The target is a KEOPS complex subunit from Candidatus Bathyarchaeota.

Target sequence: MKVEGKIEVKFRDGRVAEAVVRAVSPDNKPAPEGVTVETWRSRRKLLGLIKCSRGVETFLSTLDDLLSSVQTAERALEMLKGEARKG

Starting nanobody binder, numbered sequentially: EVQVVESGGGLVQPGGSLRLSCAASGFTFSNIFGLLGWYRQAPGNQHERVAIITRRGTTYYPDSVKGRFTISRDNAKNTGYLQMNSLKSEDTAVYYCATRGLYSASGGLDYWGQGTQVTVSS

This is the structural model for those sequences.
Amino acid sequence: MKVEGKIEVKFRDGRVAEAVVRAVSPDNKPAPEGVTVETWRSRRKLLGLIKCSRGVETFLSTLDDLLSSVQTAERALEMLKGEARKG
Amino acid sequence: EVQVVESGGGLVQPGGSLRLSCAASGFTFSNIFGLLGWYRQAPGNQHERVAIITRRGTTYYPDSVKGRFTISRDNAKNTGYLQMNSLKSEDTAVYYCATRGLYSASGGLDYWGQGTQVTVSS
């Protein structure tokens, strides 16, 4: 059974979107066997396409892991922005 | 060792409600591999998927139970739930909870409970 899904995550900053897409790249977070994950940036959005031939459980686990990785990457980048210093 | 135990089954009239529980030990549902599913099997049939919930809270229901069943989880109690409303006779089955192992080979659910009987009869 093949299951396909698309995701879209909007950020306030295109630079953040680009950094998050790089952080969750398949080269850095390989997909399970029978699963294809593609991610890319369009303007301030992360776009993703998940194709899974191993059933709905594996698809949902993969989607959940991807969204967790996006959240983690976004939080790390937010910490780097810090508060502005004066002086 | 991962173990799961179902409870909450019983006899109920059509239109009634039941809440099933799934208690887990040997891992927590809050980790990144905490997919939880409920499945049912009537005599002579194969397992039918009735609900899935991911660690992040994403849910899936087949059309046969959508709108009547609700899966949820309480990570503090390491427990999952299936709220079953508007029960019908065709919901009669043994209900199993199952969860994902850390290194699943396929399907994503490696640990299954012993099952709890749900009987819907007037």
């Amino acid at each position: 059974m093949k299951v396909e899904g698309k995701i879209e995550v909007k950020f306030r900053d295109g630079r953040v979107a680009e950094a998050v897409v790089r952080a969750v790249s398949p080269d850095n977070k390989p997909a399970p066997e029978g699963v294809t994950v593609e991610t890319w940036r369009s303007r301030r959005k992360l776009l993703g396409l998940i194709k899974c031939s191993r059933g709905v459980e594996t698809f949902l686990s993969t989607l959940d892991d991807l969204l967790s990785s996006v959240q983690t990457a976004e939080r790390a980048l937010e910490m780097l922005k810090g508060e502005a210093r004066k002086g | 060792e991962v173990q799961v135990v179902e409870s909450g089954g019983g006899l109920v009239q059509p239109g009634g409600s039941l809440r099933l529980s799934c208690a887990a030990s040997g891992f927590t549902f809050s980790n990144i591999f905490g997919l939880l599913g409920w499945y049912r099997q009537a005599p002579g049939n194969q397992h039918e998927r009735v609900a899935i919930i991911t660690r992040r809270g994403t849910t899936y229901y087949p059309d046969s139970v959508k709108g009547r069943f609700t899966i949820s989880r309480d990570n503090a109690k390491n427990t999952g739930y299936l709220q079953m409303n508007s029960l019908k006779s065709e919901d009669t089955a043994v209900y199993y909870c199952a969860t994902r192992g850390l290194y699943s080979a396929s399907g994503g659910l490696d640990y299954w409970g012993q099952g709890t009987q749900v009987t819907v009869s007037s």

All structures and binding outcomes described here are computed, not measured.

## Round 1

The binder substitutions L35W, T54R, R56P and A105V give a large predicted loss against the starting design, which remains the baseline. Originally, binder T54 and the backbone of R56 both hydrogen-bond to target D64. A long arginine may crowd this spot, and proline lacks a backbone NH to donate. The variant cannot be placed reliably on the target, so these explanations are inferences.

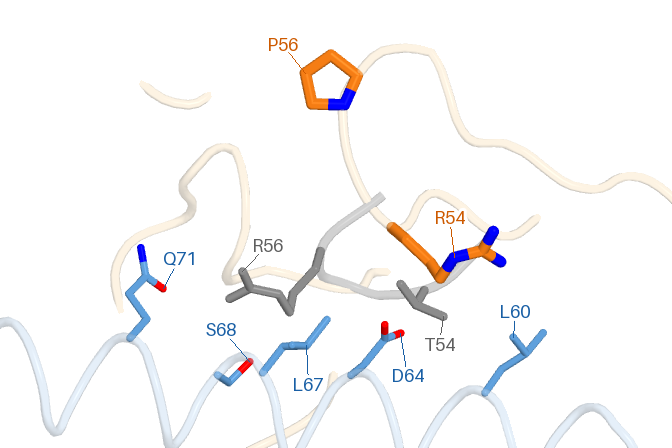
T54R and R56P near target L60, D64 and S68, with old side chains gray, new ones orange and target residues blue. These views use one predicted model apiece and draw its polar contacts as dashes; the description keeps to bonds found in a majority of the models.

## Round 2

With I32H, I52Y, T54K and L109K, the modelled interface deteriorates sharply. In the baseline, binder I52 rests against target E57 and L60, and binder T54 also meets that leucine. Larger side chains may not fit so close to the target helix, although no dependable structure shows this.

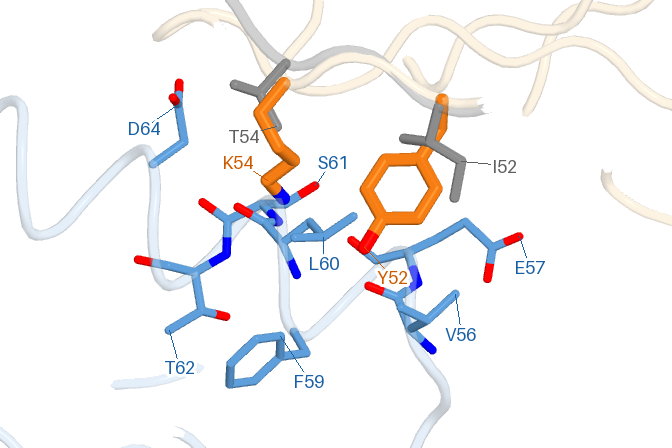
T54K and I52Y, overlaid on the baseline pose near target E57, L60 and D64.

## Round 3

Y60A, R100Y, G107N and L109K come out far behind in the prediction, with no clear binding geometry. Tyrosine cannot reproduce the salt bridge from binder R100 to target D65, and alanine offers target V56 less surface than binder Y60 does. Either could contribute.

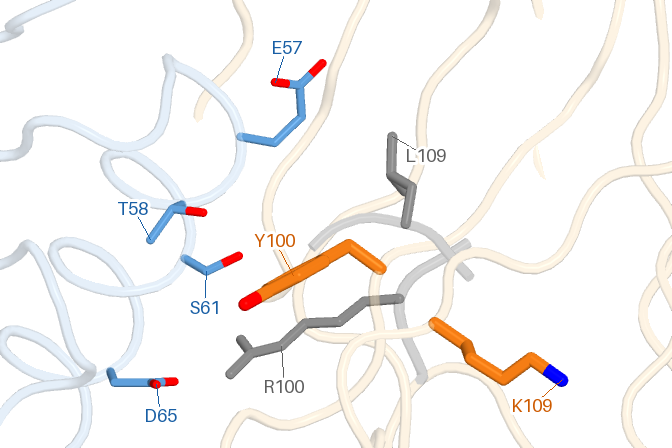
R100Y and L109K on the baseline pose, beside target E57, S61 and D65.

## Round 4

Combining I52M, T58K, A105E and G108Y produces a large predicted loss. Binder T58 and G108 only graze the target, and A105 has no lasting contact, leaving I52 as the one firm contact altered. Flexible methionine may replace it poorly, but the variant's placement is too uncertain to tell.

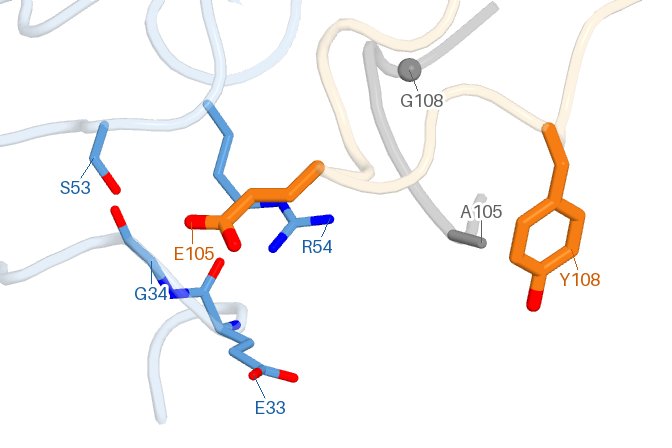
G108Y and A105E on the baseline pose, near target E33, G34, S53 and R54.

## Round 5

The variant carrying T54L, T58V, G108A and L109Y falls far behind in the prediction. Leucine lacks the hydroxyl that binder T54 offers target D64, and tyrosine adds bulk where binder L109 meets target E57. Both are plausible costs, though the new contacts remain unresolved.

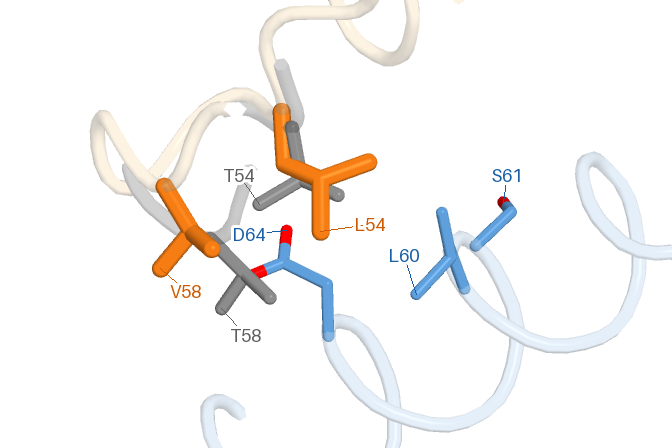
Binder T54L and T58V beside target L60, S61 and D64.

## Round 6

T54S, R56T, T58I and L102I come out ahead in the prediction. Binder I58 now lies against target L60, which the threonine only brushed, and binder L35 joins it there. Elsewhere in the binder, I102 begins to skim target D64, D65 and S68, Y103 reaches target S68, and G107 gains a backbone hydrogen bond to target S61.

There are costs: binder S54 and T56 keep only faint contacts, giving up hydrogen bonds to target D64 and Q71, and binder R100 loses its hydrogen bond to target S61. Better burial of the hydrophobic target L60 may outweigh these, though no substitution is tested alone. All four enter the baseline.

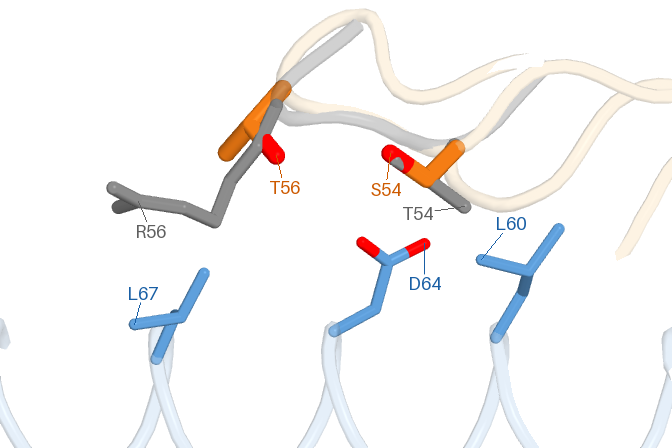
R56T and T54S near target L60, D64 and L67, with the old binder overlaid on the new pose.

## Round 7

S54G, T56N, I102L and G107N bring a predicted loss against the new baseline. Binder N56 adds hydrogen bonds to target D64, while N107 trades the backbone bond to target S61 for contact with target P32 and T58. Binder L102 holds no steady contact, and R100 regains its hydrogen bond to target S61 but loses the salt bridge to D65. The new bonds apparently do not repay these losses in the CDR3 loop, and the substitutions are dropped.

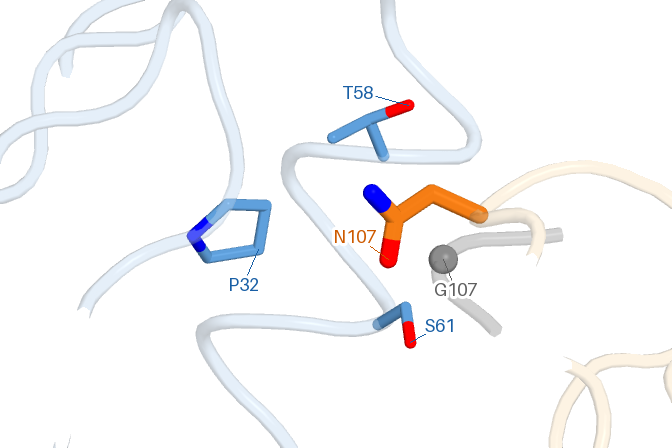
G107N beside target P32, T58 and S61.

## Round 8

After L35N, S54D, R100M and G107A, the modelled interface deteriorates greatly. No trustworthy complex emerges, but the baseline suggests why. Asparagine puts a polar group by target L60, aspartate brings negative charge near target D64, and methionine cannot form a salt bridge with target D65.

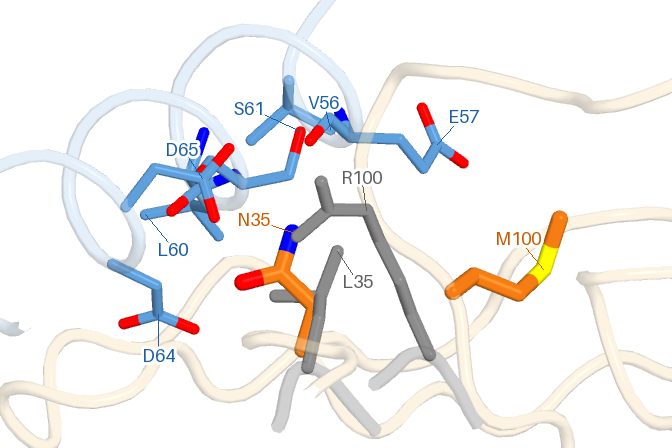
L35N and R100M on the baseline pose, near target E57, L60 and D65.

## Round 9

I52R, R100Y, I102N and G107K yield a large predicted loss and an uncertain orientation. The set removes the positive partner of target D65 and introduces a charge where binder I52 covers target L60. Charge probably helps only where it can pair without displacing nonpolar contact.

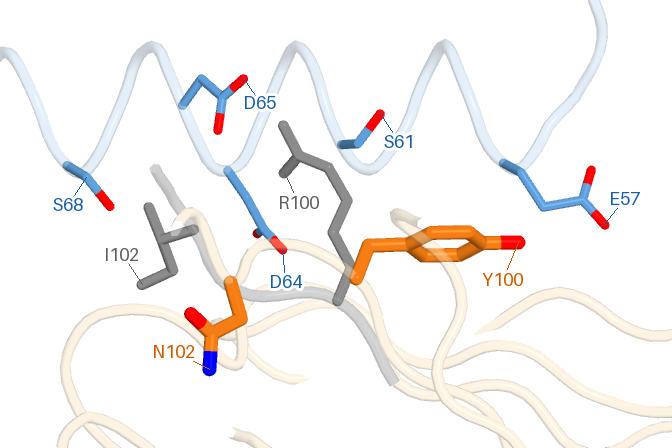
R100Y and I102N on the baseline pose, beside target S61, D64 and D65.

## Round 10

With S30T, Y60D, G101A and G107Y, the modelled interface improves greatly. Binder Y107 keeps the glycine's backbone hydrogen bond to target S61 and adds a ring that lies against target P32, T58, S61 and T62. Binder R100 recovers its hydrogen bond to target S61, and binder R49 and I102 settle against target E57 and D64, respectively. Target S68 loses a hydrogen bond from binder R55 and packing from Y103.

Binder D60 touches target V56 as the tyrosine did, while T30 and A101 make no steady contact. The broad ring at 107, spanning a target loop and helix, is thus the likeliest contributor, though its effect is not isolated. All four substitutions are carried forward.

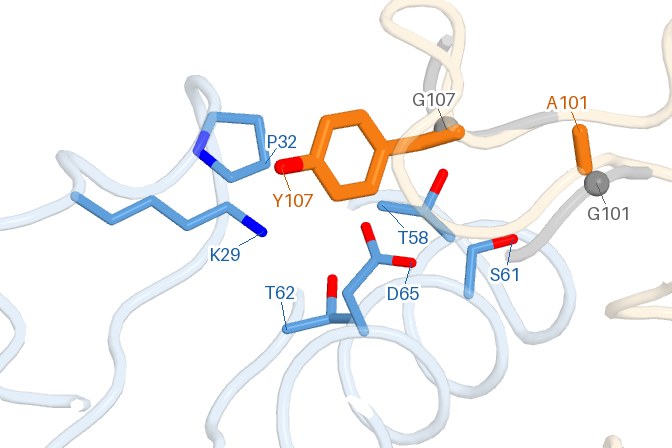
G107Y and G101A with target P32, T58, S61 and T62.

## Round 11

I58V, D60Y, I102L and Y107L come out behind this baseline in the prediction. Binder V58 and Y60 keep their predecessors' partners, target L60 and V56. Binder L107 retains the backbone bond but no longer reaches target T62, and L102 lets go of target D64 and D65. The hydrogen bond from binder R100 to target S61 also disappears. Thinner coverage by CDR3 may explain the loss, and the baseline stands.

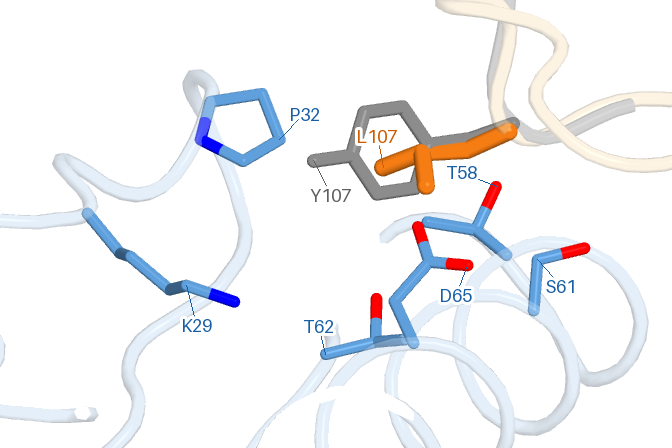
Y107L among target P32, T58, S61 and T62.

## Round 12

I32V, L35V, I52V and R100I cause a large predicted loss, leaving no reliable model of the complex. Valines shorten two binder side chains that cover target E57 and L60, and isoleucine removes the charge paired with target D65. Hydrophobic character without sufficient reach may not be enough.

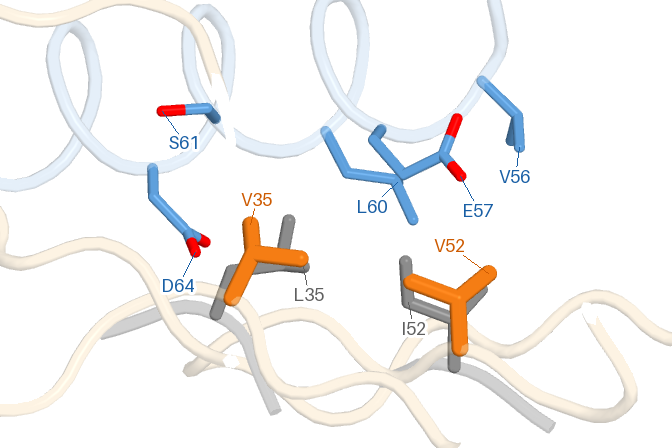
L35V and I52V near target E57 and L60.

## Round 13

The set S54D, T56E, I102V and Y103F finishes far behind in the prediction. In the baseline, binder Y103 lies against target D65 and hydrogen-bonds to both the side chain and backbone of target S69. Phenylalanine keeps the ring but lacks the hydroxyl, and the two new acids may repel target D64. Without a credible structure, neither explanation can be confirmed.

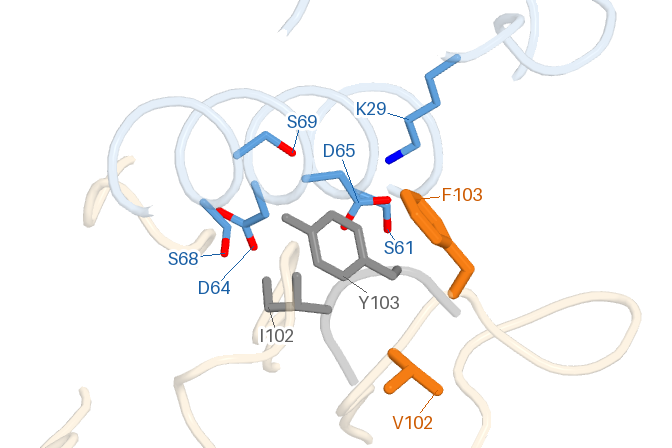
Y103F and I102V on the baseline pose, beside target D64, D65 and S69.

## Round 14

Under L35W, R100K, I102N and Y107T, the modelled interface deteriorates severely, and its geometry is unclear. Lysine preserves charge but may not bridge target S61 and D65 as binder R100 does. Tryptophan could also crowd target L60, while threonine gives up the broad surface of binder Y107.

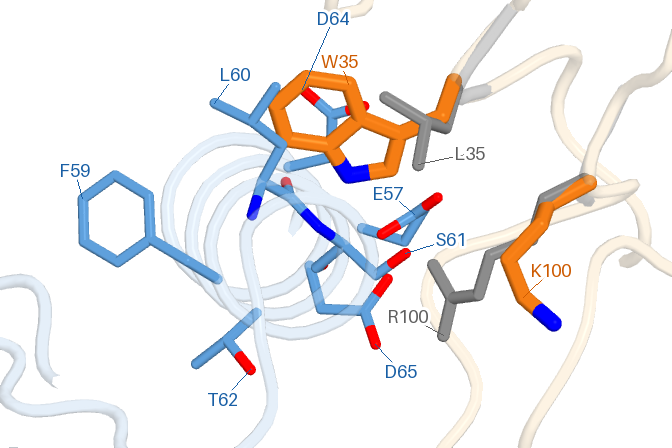
L35W and R100K on the baseline pose, near target L60, S61 and D65.

## Round 15

L35N, I52Y, I58M and R100Y lead to a large predicted loss. Binder L35, I52 and I58 all surround target L60, so this set reshapes much of that cluster while removing the salt bridge to target D65. The variant finds no convincing placement, and the effects cannot be separated.

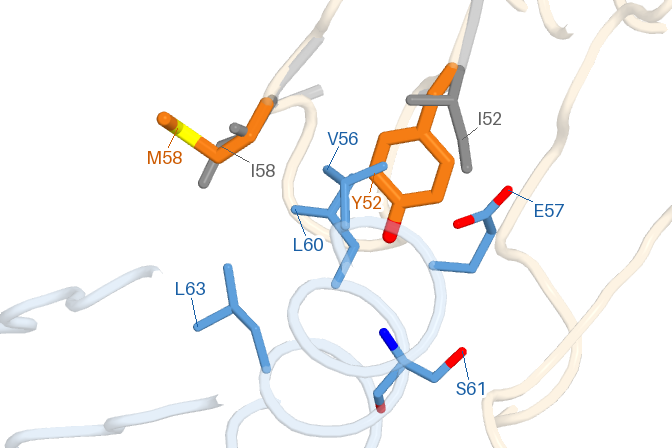
I58M and I52Y on the baseline pose, beside target V56, L60 and L63.

## Round 16

I32A, I52Y, R55Y and I102L put the design far behind in the prediction, with its position unresolved. Tyrosine at binder 52 may be too bulky for the surface at target E57 and L60, and leucine at 102 lacks steady contact in earlier models. Binder R55 bonds to target D64 through its backbone, so that contact says little about changing its side chain.

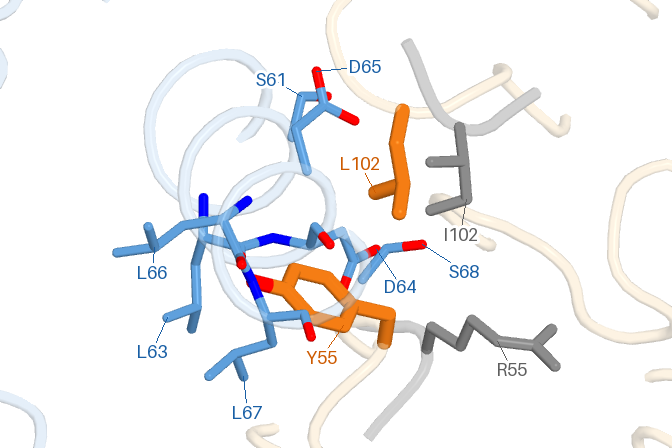
I102L and R55Y on the baseline pose, near target D64, D65 and S68.

## Round 17

For G34R, L35S, R55Y and I102K, the predicted loss is large. Arginine and lysine might seem suited to the nearby target D64 and D65, yet no dependable complex results. They may lack room, or the small, polar serine may leave target L60 partly uncovered.

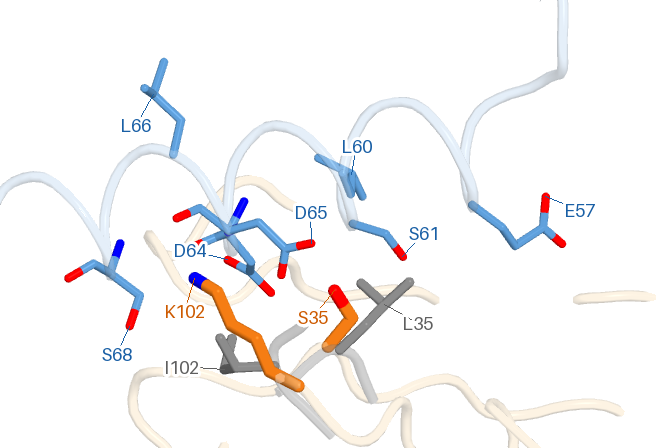
I102K and L35S on the baseline pose, beside target L60, D64 and D65.

## Round 18

L35I, I52T, D60S and Y103L come out far behind in the prediction. The new contacts are uncertain, but leucine cannot supply the side-chain hydrogen bonds from binder Y103 to target S69. Altered branching at binder 35 and a smaller, polar residue at 52 may also loosen the fit around target L60.

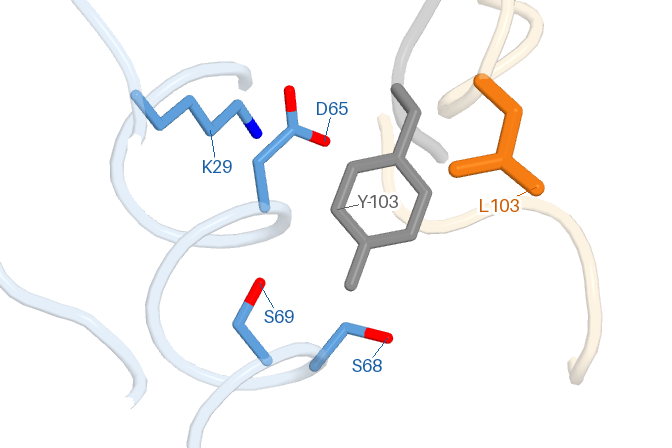
Y103L on the baseline pose, near target K29, D65, S68 and S69.

## What the predictions favor

The best design is the baseline from round 10, far ahead of the start in the prediction. It carries S30T, T54S, R56T, T58I, Y60D, G101A, L102I and G107Y.

Final sequence: EVQVVESGGGLVQPGGSLRLSCAASGFTFTNIFGLLGWYRQAPGNQHERVAIISRTGITDYPDSVKGRFTISRDNAKNTGYLQMNSLKSEDTAVYYCATRAIYSASYGLDYWGQGTQVTVSS

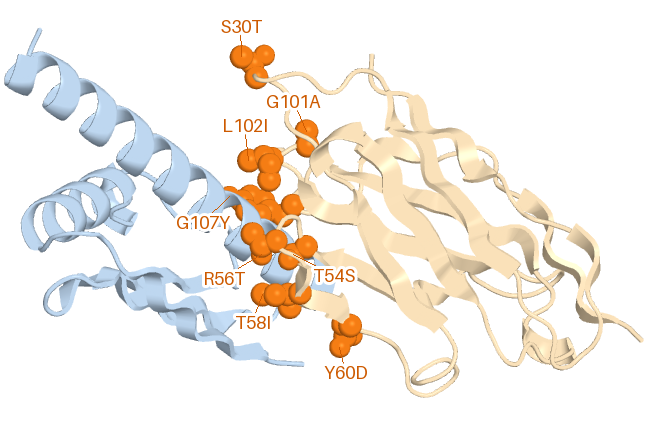
The final complex, with the target pale blue, the binder pale orange and side chains changed from the start as orange spheres.

The predictions favor aliphatic side chains at binder 35, 52 and 58 around target L60, with a small serine alongside at 54. Polar partners flank this cluster: binder Y39 and R49 engage target E57, and binder R100 bridges target S61 and D65. In CDR3, they also favor isoleucine at 102 against target D64 and D65, tyrosine at 103 for hydrogen bonds to target S69, and tyrosine at 107 to span target P32, T58 and T62.

They disfavor sets that replace binder L35, I52, R100 or Y103, even conservatively, or that put bulk or charge at 54. Because every round changes several residues together, these preferences are inferences about combinations and do not establish what any one position contributes.